Designing a minibinder against a polyketide cyclase

The target is a polyketide cyclase from Comamonadaceae, possibly a single domain of it, with the sequence: MYLLASTSVVIELPRVRVFDYVTNLTNFAQWFPAVVEVTSRDNVAPATVGKQYDEIFLMPLRGRRSVGIRVIEVDPPWRIVTEGALALLRPRMEIQFQDAGLNTCKVQWRMLSRNSAPMARWTVLPLARQLMQKRADAAMRRLKKILESGQASGSRALLM

The starting binder has the sequence: PNLSPEERRAARRREKAAITEMVLQLVVALFISIREDPEDVEDYARRLREGEVDDLEKLERKVRGARQFAPDSIRTITEALAVLAAFLASP

In silico complex, binder last:
């Protein structure tokens, strides 16, 4: 597999709360750049192996595109892995959650491509790496702000 | 069943087209992220998709001209375009 992005963030919320928000992928568009929306494709509960979603994202020359996402692995409340059905990139998203002190969670976010073909490795994947790393770094900052701002401006909402 | 030689050639053409399209999408997305004029990049990307080698060289020159704003991204784009040109020229 080819590493596209690796980033982390420390969020001042308990790990279980961070896990529940992040692993409900219908929230993904709130914190990840260029994602328009993610909707459930089935009646499976969030953070469950086999759950499927439809992700809509923007492509500059083709506008909105839809990609299927499947939950591959879950170890609640520590880890989730998903895989997307986007040709050439074949993305795999791996997220780990660790305690980082009292009421504090470290989120480790990785995106990989399951495509290792030589031509993709030398053209598509280096470009995707540059773009995805920028988006991932921004996503971590946005995720922290959303979760901690809700705590700061309305901590009762986060505690509910 | 086994692919005929014609079917293998058609699959090769589709592969070249798919890789070209994804490369162009990613290049445009990167230029948008550094606030270059996206219409110029989209025009060059469209002409590259149509298989014109001269346009690849022109796009590479445009990319190099933007180097001062995002040198790491521009280097990656330049290298990817060079490999793509070699791939498209291969049988």
């Amino acid at each position: 597999m080819y590493l596209l992005a690796s980033t982390s963030v420390v969020i001042e919320l308990p790990r279980v709360r961070v896990f529940d928000y992040v692993t409900n992928l219908t929230n993904f568009a709130q914190w990840f750049p260029a994602v328009v929306e993610v909707t459930s494709r089935d009646n499976v509960a969030p953070a469950t192996v086999g759950k499927q979603y439809d992700e809509i994202f923007l492509m500059p020359l083709r506008g909105r595109r839809s990609v299927g996402i499947r939950v591959i692995e879950v170890d609640p409340p520590w880890r989730i892995v998903t895989e997307g059905a986007l040709a050439l990139l074949r993305p795999r998203m791996e997220i780990q959650f660790q305690d980082a002190g009292l009421n504090t969670c470290k989120v480790q976010w990785r995106m990989l491509s399951r495509n290792s073909a030589p031509m993709a490795r030398w053209t598509v994947l280096p470009l995707a790496r540059q773009l995805m790393q920028k988006r991932a770094d921004a996503a971590m900052r946005r995720l922290k702000k959303i979760l901690e701002s809700g705590q700061a401006s309305g901590s009762r909402a986060l505690l509910m | 069943p086994n692919l005929s030689p014609e079917e293998r050639r058609a699959a090769r053409r589709r592969e070249k087209a798919a890789i070209t399209e994804m490369v162009l999408q990613l290049v445009v997305a990167l230029f948008i992220s550094i606030r270059e004029d996206p219409e110029d990049v989209e025009d060059y990307a469209r002409r590259l998709r149509e298989g014109e080698v001269d346009d690849l060289e022109k796009l590479e020159r445009k990319v190099r001209g933007a180097r001062q704003f995002a040198p790491d991204s521009i280097r990656t784009i330049t290298e990817a375009l060079a490999v793509l040109a070699a791939f498209l020229a291969s049988p």

All structures and binding effects described here are computer predictions, not measurements.

The first candidate makes two swaps in the binder, Leu30Tyr in helix 1 and Ile77Trp in helix 2. Predicted binding is reduced. Originally, Leu30 lies against the target's Leu127, Gln130 and Leu131, and Ile77 meets the same Leu127. With both aromatic rings present, the binder cannot be placed reliably. Crowding is a likely cause, though this pair does not show which swap is responsible. The parent sequence, meaning the best design so far and the basis of each new candidate, remains the starting one.

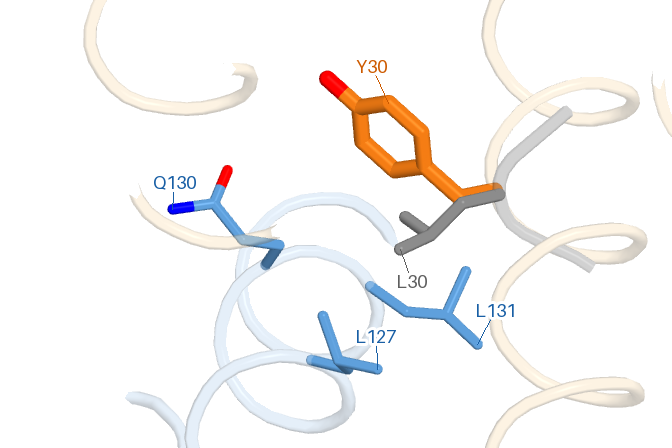
Leu30Tyr, with the old side chain in gray, the new one in orange, and target residues Leu127, Gln130 and Leu131 in blue. Each close-up shows one of several predicted models, with close polar atoms joined by dashes; only those that persist from model to model count as bonds in the text.

Asp72Asn, in helix 2, leaves predicted binding essentially unchanged. Both side chains only graze the target's Gln130, so the negative charge seems to matter little here. The parent sequence keeps Asp72.

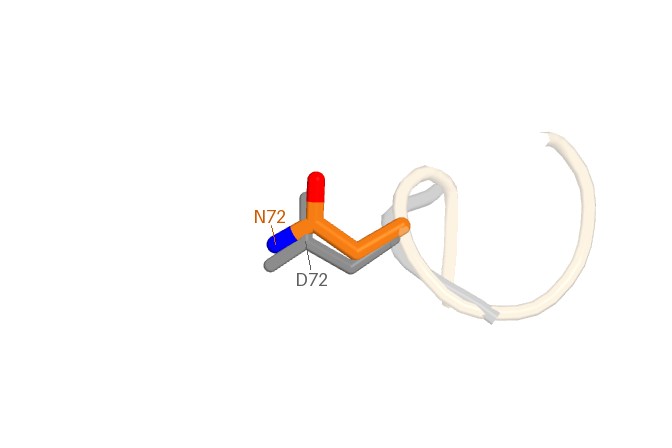
Asp72Asn, with no target residue near enough to be drawn.

With Ala29Val, in helix 1, computed binding goes down. The alanine's methyl group rests on the target's Leu131, whereas the valine candidate has no dependable bound position. Valine is larger, branches next to the backbone and is less favorable in a helix, any of which could spoil a close fit. Ala29 stays.

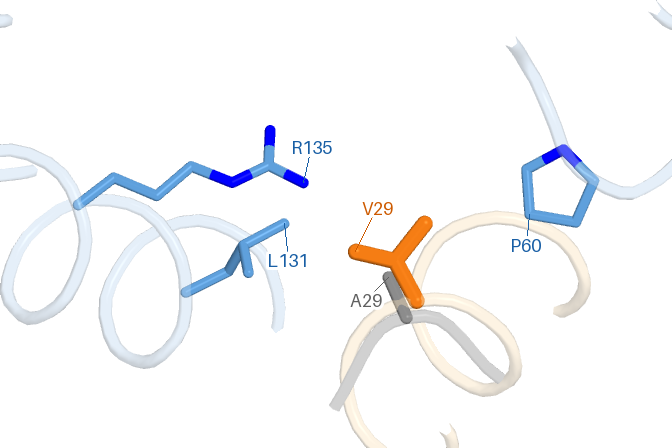
Ala29Val beside target residues Pro60, Leu131 and Arg135.

The swap Ala80Leu, in helix 2, greatly reduces predicted binding. Ala80 sits against the target's Thr123 and Leu127, and with leucine no convincing complex emerges. Alanine lets helices approach closely, and there is probably no room for a much larger side chain, however hydrophobic. The swap is dropped.

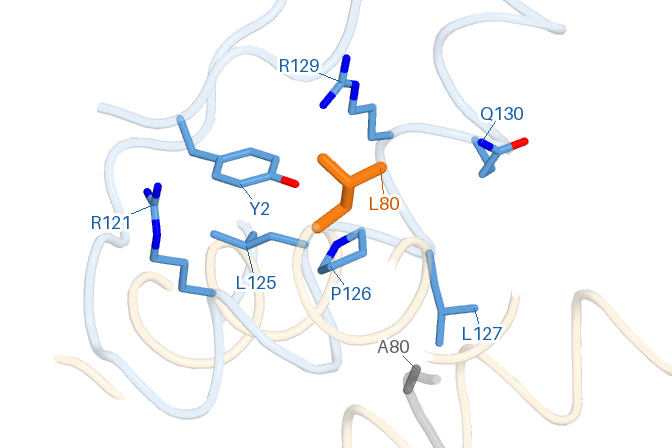
Ala80Leu laid onto the parent's pose, with target residues including Pro126, Leu127 and Gln130.

For Val28Ala, in helix 1, computed binding stays about level. Alanine still reaches Pro60 and Leu61, the target loop residues that valine touches, so the extra methyl groups appear dispensable. With nothing gained, Val28 is retained.

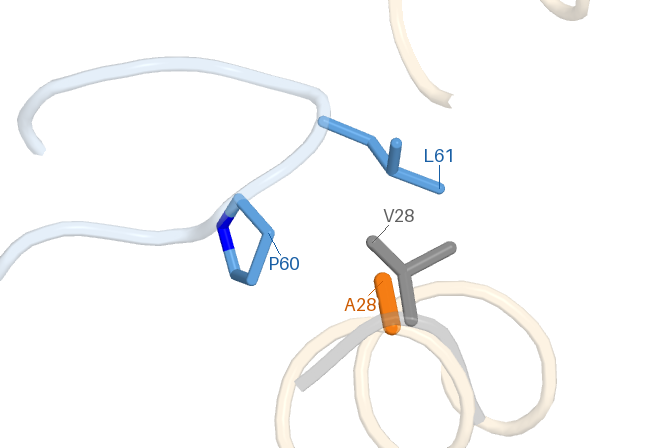
Val28Ala next to target residues Pro60 and Leu61.

Ile77Leu sends computed binding down. Isoleucine presses on the target's Leu127, but leucine only brushes it, and the binder's Glu42 also loses contact with the target's Leu61. Since the two side chains are isomers, the difference probably lies in shape: moving the branch outward seems to loosen the fit. The parent sequence keeps Ile77.

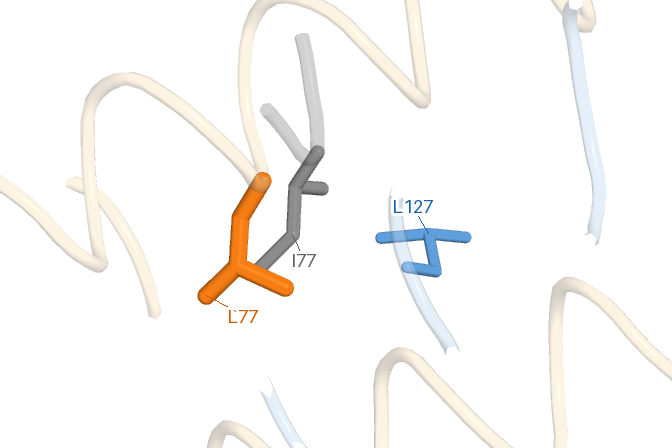
Ile77Leu with target residue Leu127.

The next candidate carries Ile77Trp alone, and predicted binding is greatly reduced. In place of isoleucine's contact with the target's Leu127, there is no trustworthy arrangement of the two proteins. Together with the leucine result, this suggests that the site selects for both size and shape. The contacts do not explain why the loss is milder when Leu30Tyr is also present. Tryptophan is not carried forward.

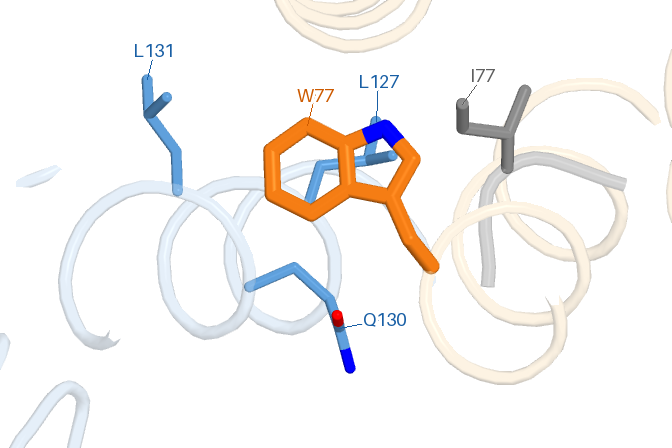
Ile77Trp laid onto the parent's pose, near target residues Leu127, Gln130 and Leu131.

Gly65Asp and Ala80Ser, made together in helix 2, leave predicted binding roughly unchanged. Position 65 has no lasting contact with the target in either form. Ser80 keeps alanine's contacts with the target's Thr123 and Leu127 and adds a hydrogen bond to the Thr123 backbone. Elsewhere, the binder's Glu42 parts from the target's Leu61, and the binder's Thr76 loses its hydrogen bond to the target's Gln130. Gains and losses may cancel, but serine appears small enough to fit where leucine does not. Neither swap is adopted.

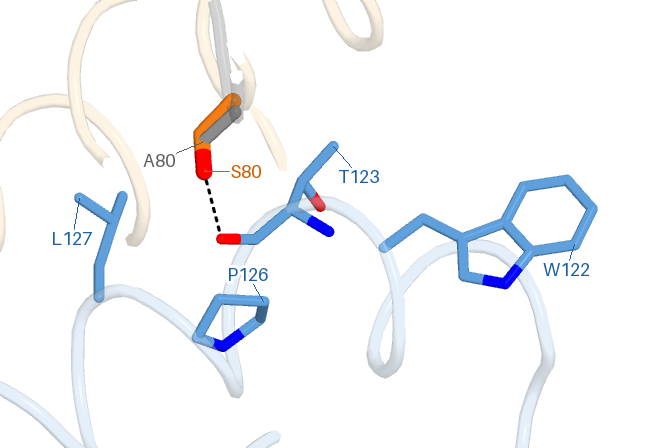
Ala80Ser among target residues Trp122, Thr123, Pro126 and Leu127.

When Leu26Gly in helix 1 is combined with Ser73Asn in helix 2, computed binding goes down sharply. In the parent sequence, Leu26 covers the target's Val124, Leu127 and Ala128, while Ser73 hydrogen bonds to the target's Gln130. The candidate has no well-defined binding mode. Glycine strips away a hydrophobic side chain and tends to destabilize helices, making it the likelier culprit, but the two effects are not separated. Both swaps are discarded.

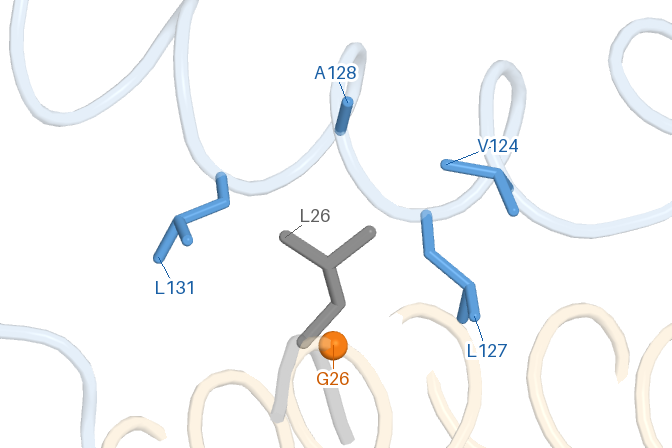
Leu26Gly facing target residues Val124, Leu127, Ala128 and Leu131.

With Gln25Glu, in helix 1, predicted binding is improved. Glutamine lies against the target's Met59 and Leu61 and hydrogen bonds to the Leu61 backbone. Glutamate preserves these interactions and also bonds to the backbone of the target's Arg62. Its shape is nearly the same, but its charged oxygens are good acceptors for backbone NH groups, which plausibly suits this loop, as may the nearby positive charge. The gain comes even though the binder's Val83 loses touch with the target's Trp122. Glu25 enters the parent sequence.

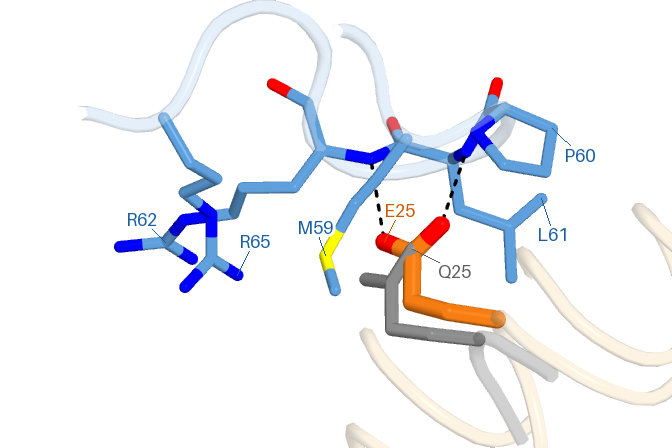
Gln25Glu with target residues Met59, Pro60, Leu61, Arg62 and Arg65.

At the same position, Glu25Ile greatly reduces predicted binding. Glutamate bonds to the backbone of the target's Leu61 and Arg62, which isoleucine's side chain cannot do, and the candidate's placement becomes uncertain. A short, branched hydrocarbon seems a poor partner for these polar groups. Glu25 stays.

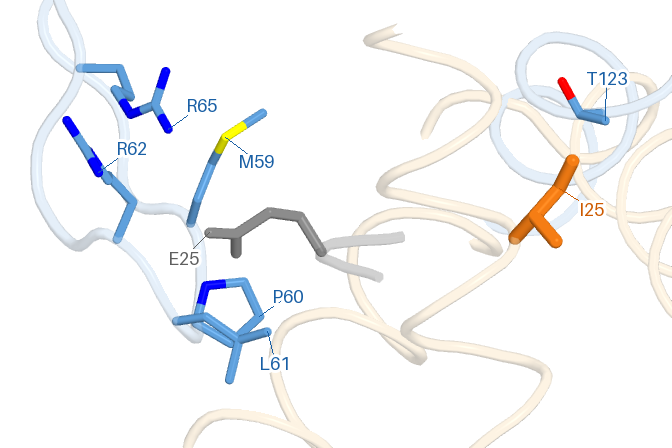
Glu25Ile laid onto the parent's pose, with target residues including Met59, Leu61 and Arg62.

Computed binding goes down with Glu25Tyr. The ring lies against the target's Met59 and Pro60, but the backbone hydrogen bonds are gone. Neighboring contacts shift too: the binder's Met22 reaches the target's Leu86, while the binder's Val28 and Ala29 lose the target's Leu61 and Pro60, respectively. Ring packing may offer partial compensation, which would explain a smaller loss than with isoleucine. The parent sequence keeps glutamate.

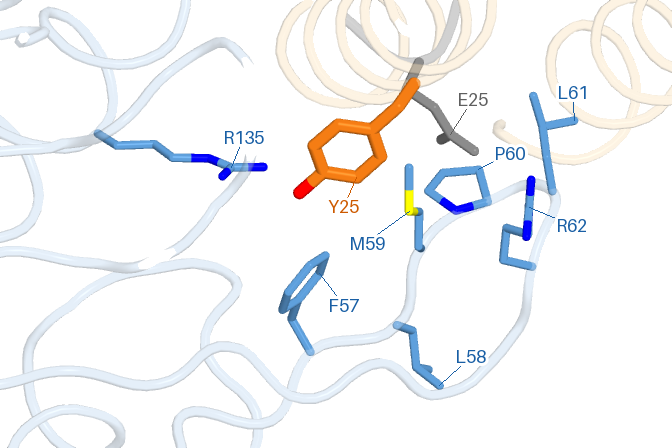
Glu25Tyr near target residues including Met59, Pro60, Leu61 and Arg62.

Met22Leu, in helix 1, makes no appreciable difference to predicted binding. Methionine spans the target's Met59, Leu88 and Val124, and leucine keeps Leu88 and Val124. Hydrophobic coverage of those residues appears sufficient. Met22 remains in place.

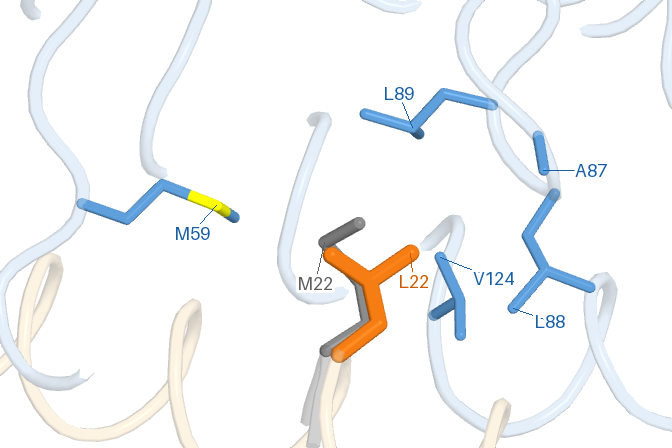
Met22Leu among target residues Met59, Ala87, Leu88, Leu89 and Val124.

The swap Glu15Tyr, in helix 1, greatly improves predicted binding. Glutamate makes no persistent contact with the target, whereas tyrosine settles against the target's Met119. Aromatic rings pair well with methionine's sulfur and methyl group, and this one probably extends the hydrophobic patch that the binder's Ile19 and Phe87 form around that residue. Tyr15 joins Glu25 in the parent sequence.

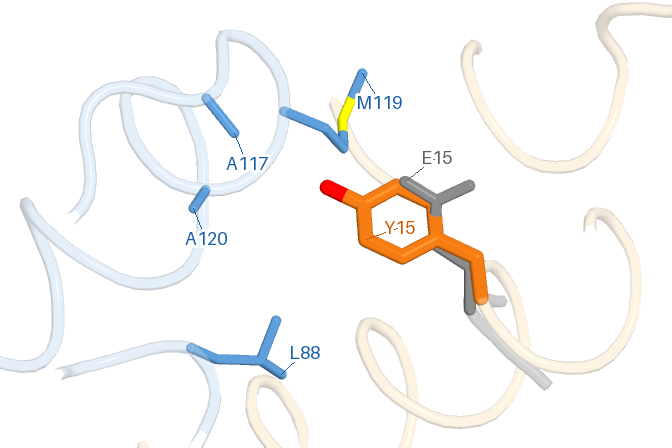
Glu15Tyr with target residues Leu88, Ala117, Met119 and Ala120.

For Thr76Leu, in helix 2, computed binding goes down steeply. Threonine touches the target's Pro126, Leu127 and Gln130 and hydrogen bonds to Gln130. Leucine loses that bond and the Leu127 contact, and the binder's Ala80 comes away from the target's Thr123. The bond also disappears in the Gly65Asp and Ala80Ser candidate at no net cost, so the larger problem may be that leucine props the helices apart. Thr76 is retained.

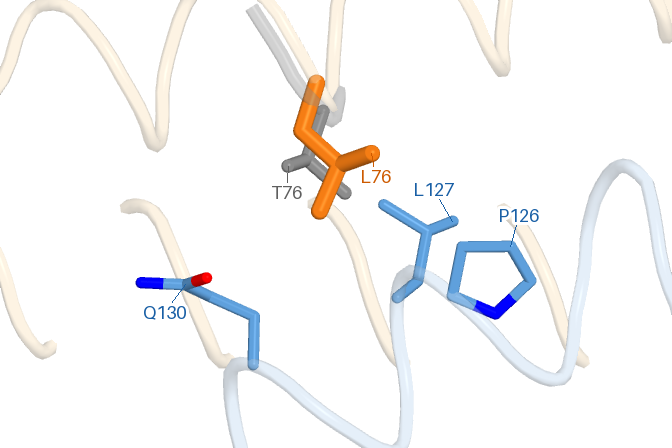
Thr76Leu opposite target residues Pro126, Leu127 and Gln130.

Ile34Met, in helix 1, reduces predicted binding. Either side chain merely skims the target's Lys134. The binder's Leu30 trades the target's Lys134 for Leu127, and the binder's Ile32 picks up the target's Pro60, but these shifts do not explain the decline. The swap is set aside.

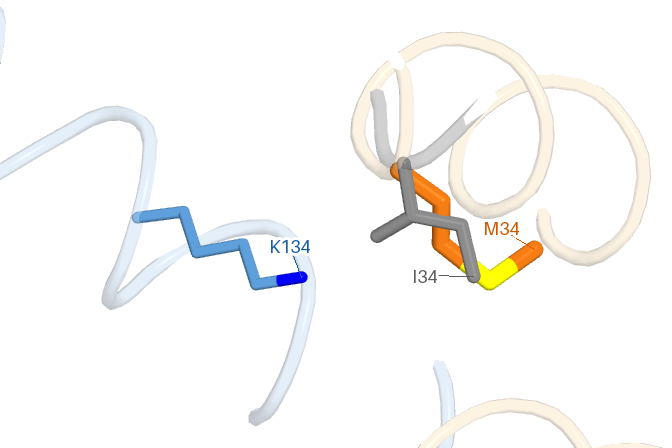
Ile34Met beside target residue Lys134.

With Ser33Thr and Pro38Ala together in helix 1, computed binding goes up. Serine hardly reaches the target's Lys134, while threonine, with its added methyl group, rests against it. Position 38 has no consistent target contact before or after, although replacing proline could steady the helix. The binder's Ile19, Leu30 and Ile32 gain contacts with the target's Val124, Leu127 and Pro60, respectively, while the binder's Val27, Leu30 and Arg49 lose the target's Leu127, Lys134 and Leu61. Neither swap can be credited alone, and both are carried forward.

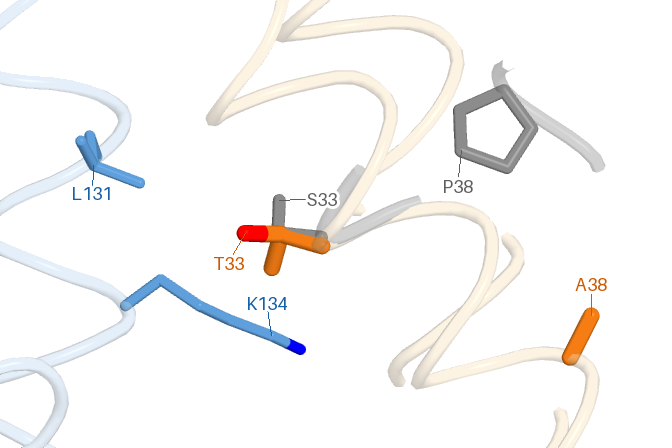
Ser33Thr and Pro38Ala, with target residues Leu131 and Lys134.

This candidate is the best design overall. It carries Glu15Tyr, Gln25Glu, Ser33Thr and Pro38Ala, its interface is modelled with confidence, and its predicted binding is greatly improved over the start.

Its sequence is: PNLSPEERRAARRRYKAAITEMVLELVVALFITIREDAEDVEDYARRLREGEVDDLEKLERKVRGARQFAPDSIRTITEALAVLAAFLASP

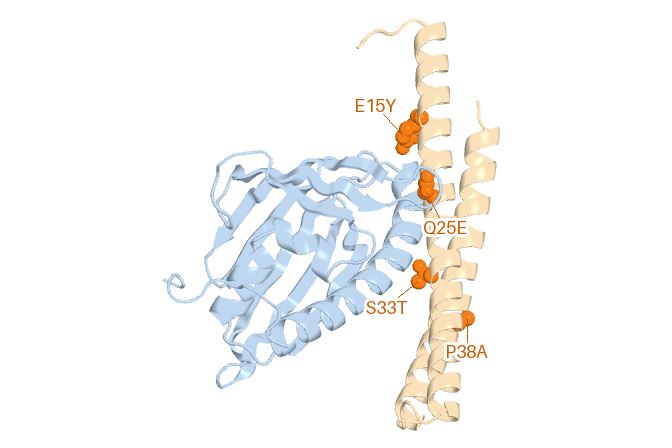
The whole final complex, with the target in pale blue, the binder in pale orange and the side chains that differ from the start as orange spheres.

The predictions favor a binder that fits a hydrophobic face closely around the target's Val124, Leu127 and Leu131. Binder residues Val23, Leu26, Leu30 and Ile77 form its center, with isoleucine preferred at 77 over leucine or tryptophan. Compact side chains are favored alongside them: alanine at 29, threonine at 76, and alanine or serine at 80. At the target's Leu61 and Arg62 loop, binder position 25 does best with a side chain that hydrogen bonds to the backbone, glutamate ahead of glutamine.

Toward the edges, the predictions favor tyrosine at binder position 15 against the target's Met119, and threonine at 33 against the target's Lys134, tested only with alanine at 38. The binder's Glu21 and Asp37 form modelled salt bridges with the target's Arg62 and Lys134, though neither is varied. Binder positions 22, 28 and 72 tolerate the modest swaps tried. The changes to avoid, by these predictions, are added hydrophobic bulk at 29, 76, 77 or 80, isoleucine or tyrosine at 25, methionine at 34, and probably the loss of the leucine at 26.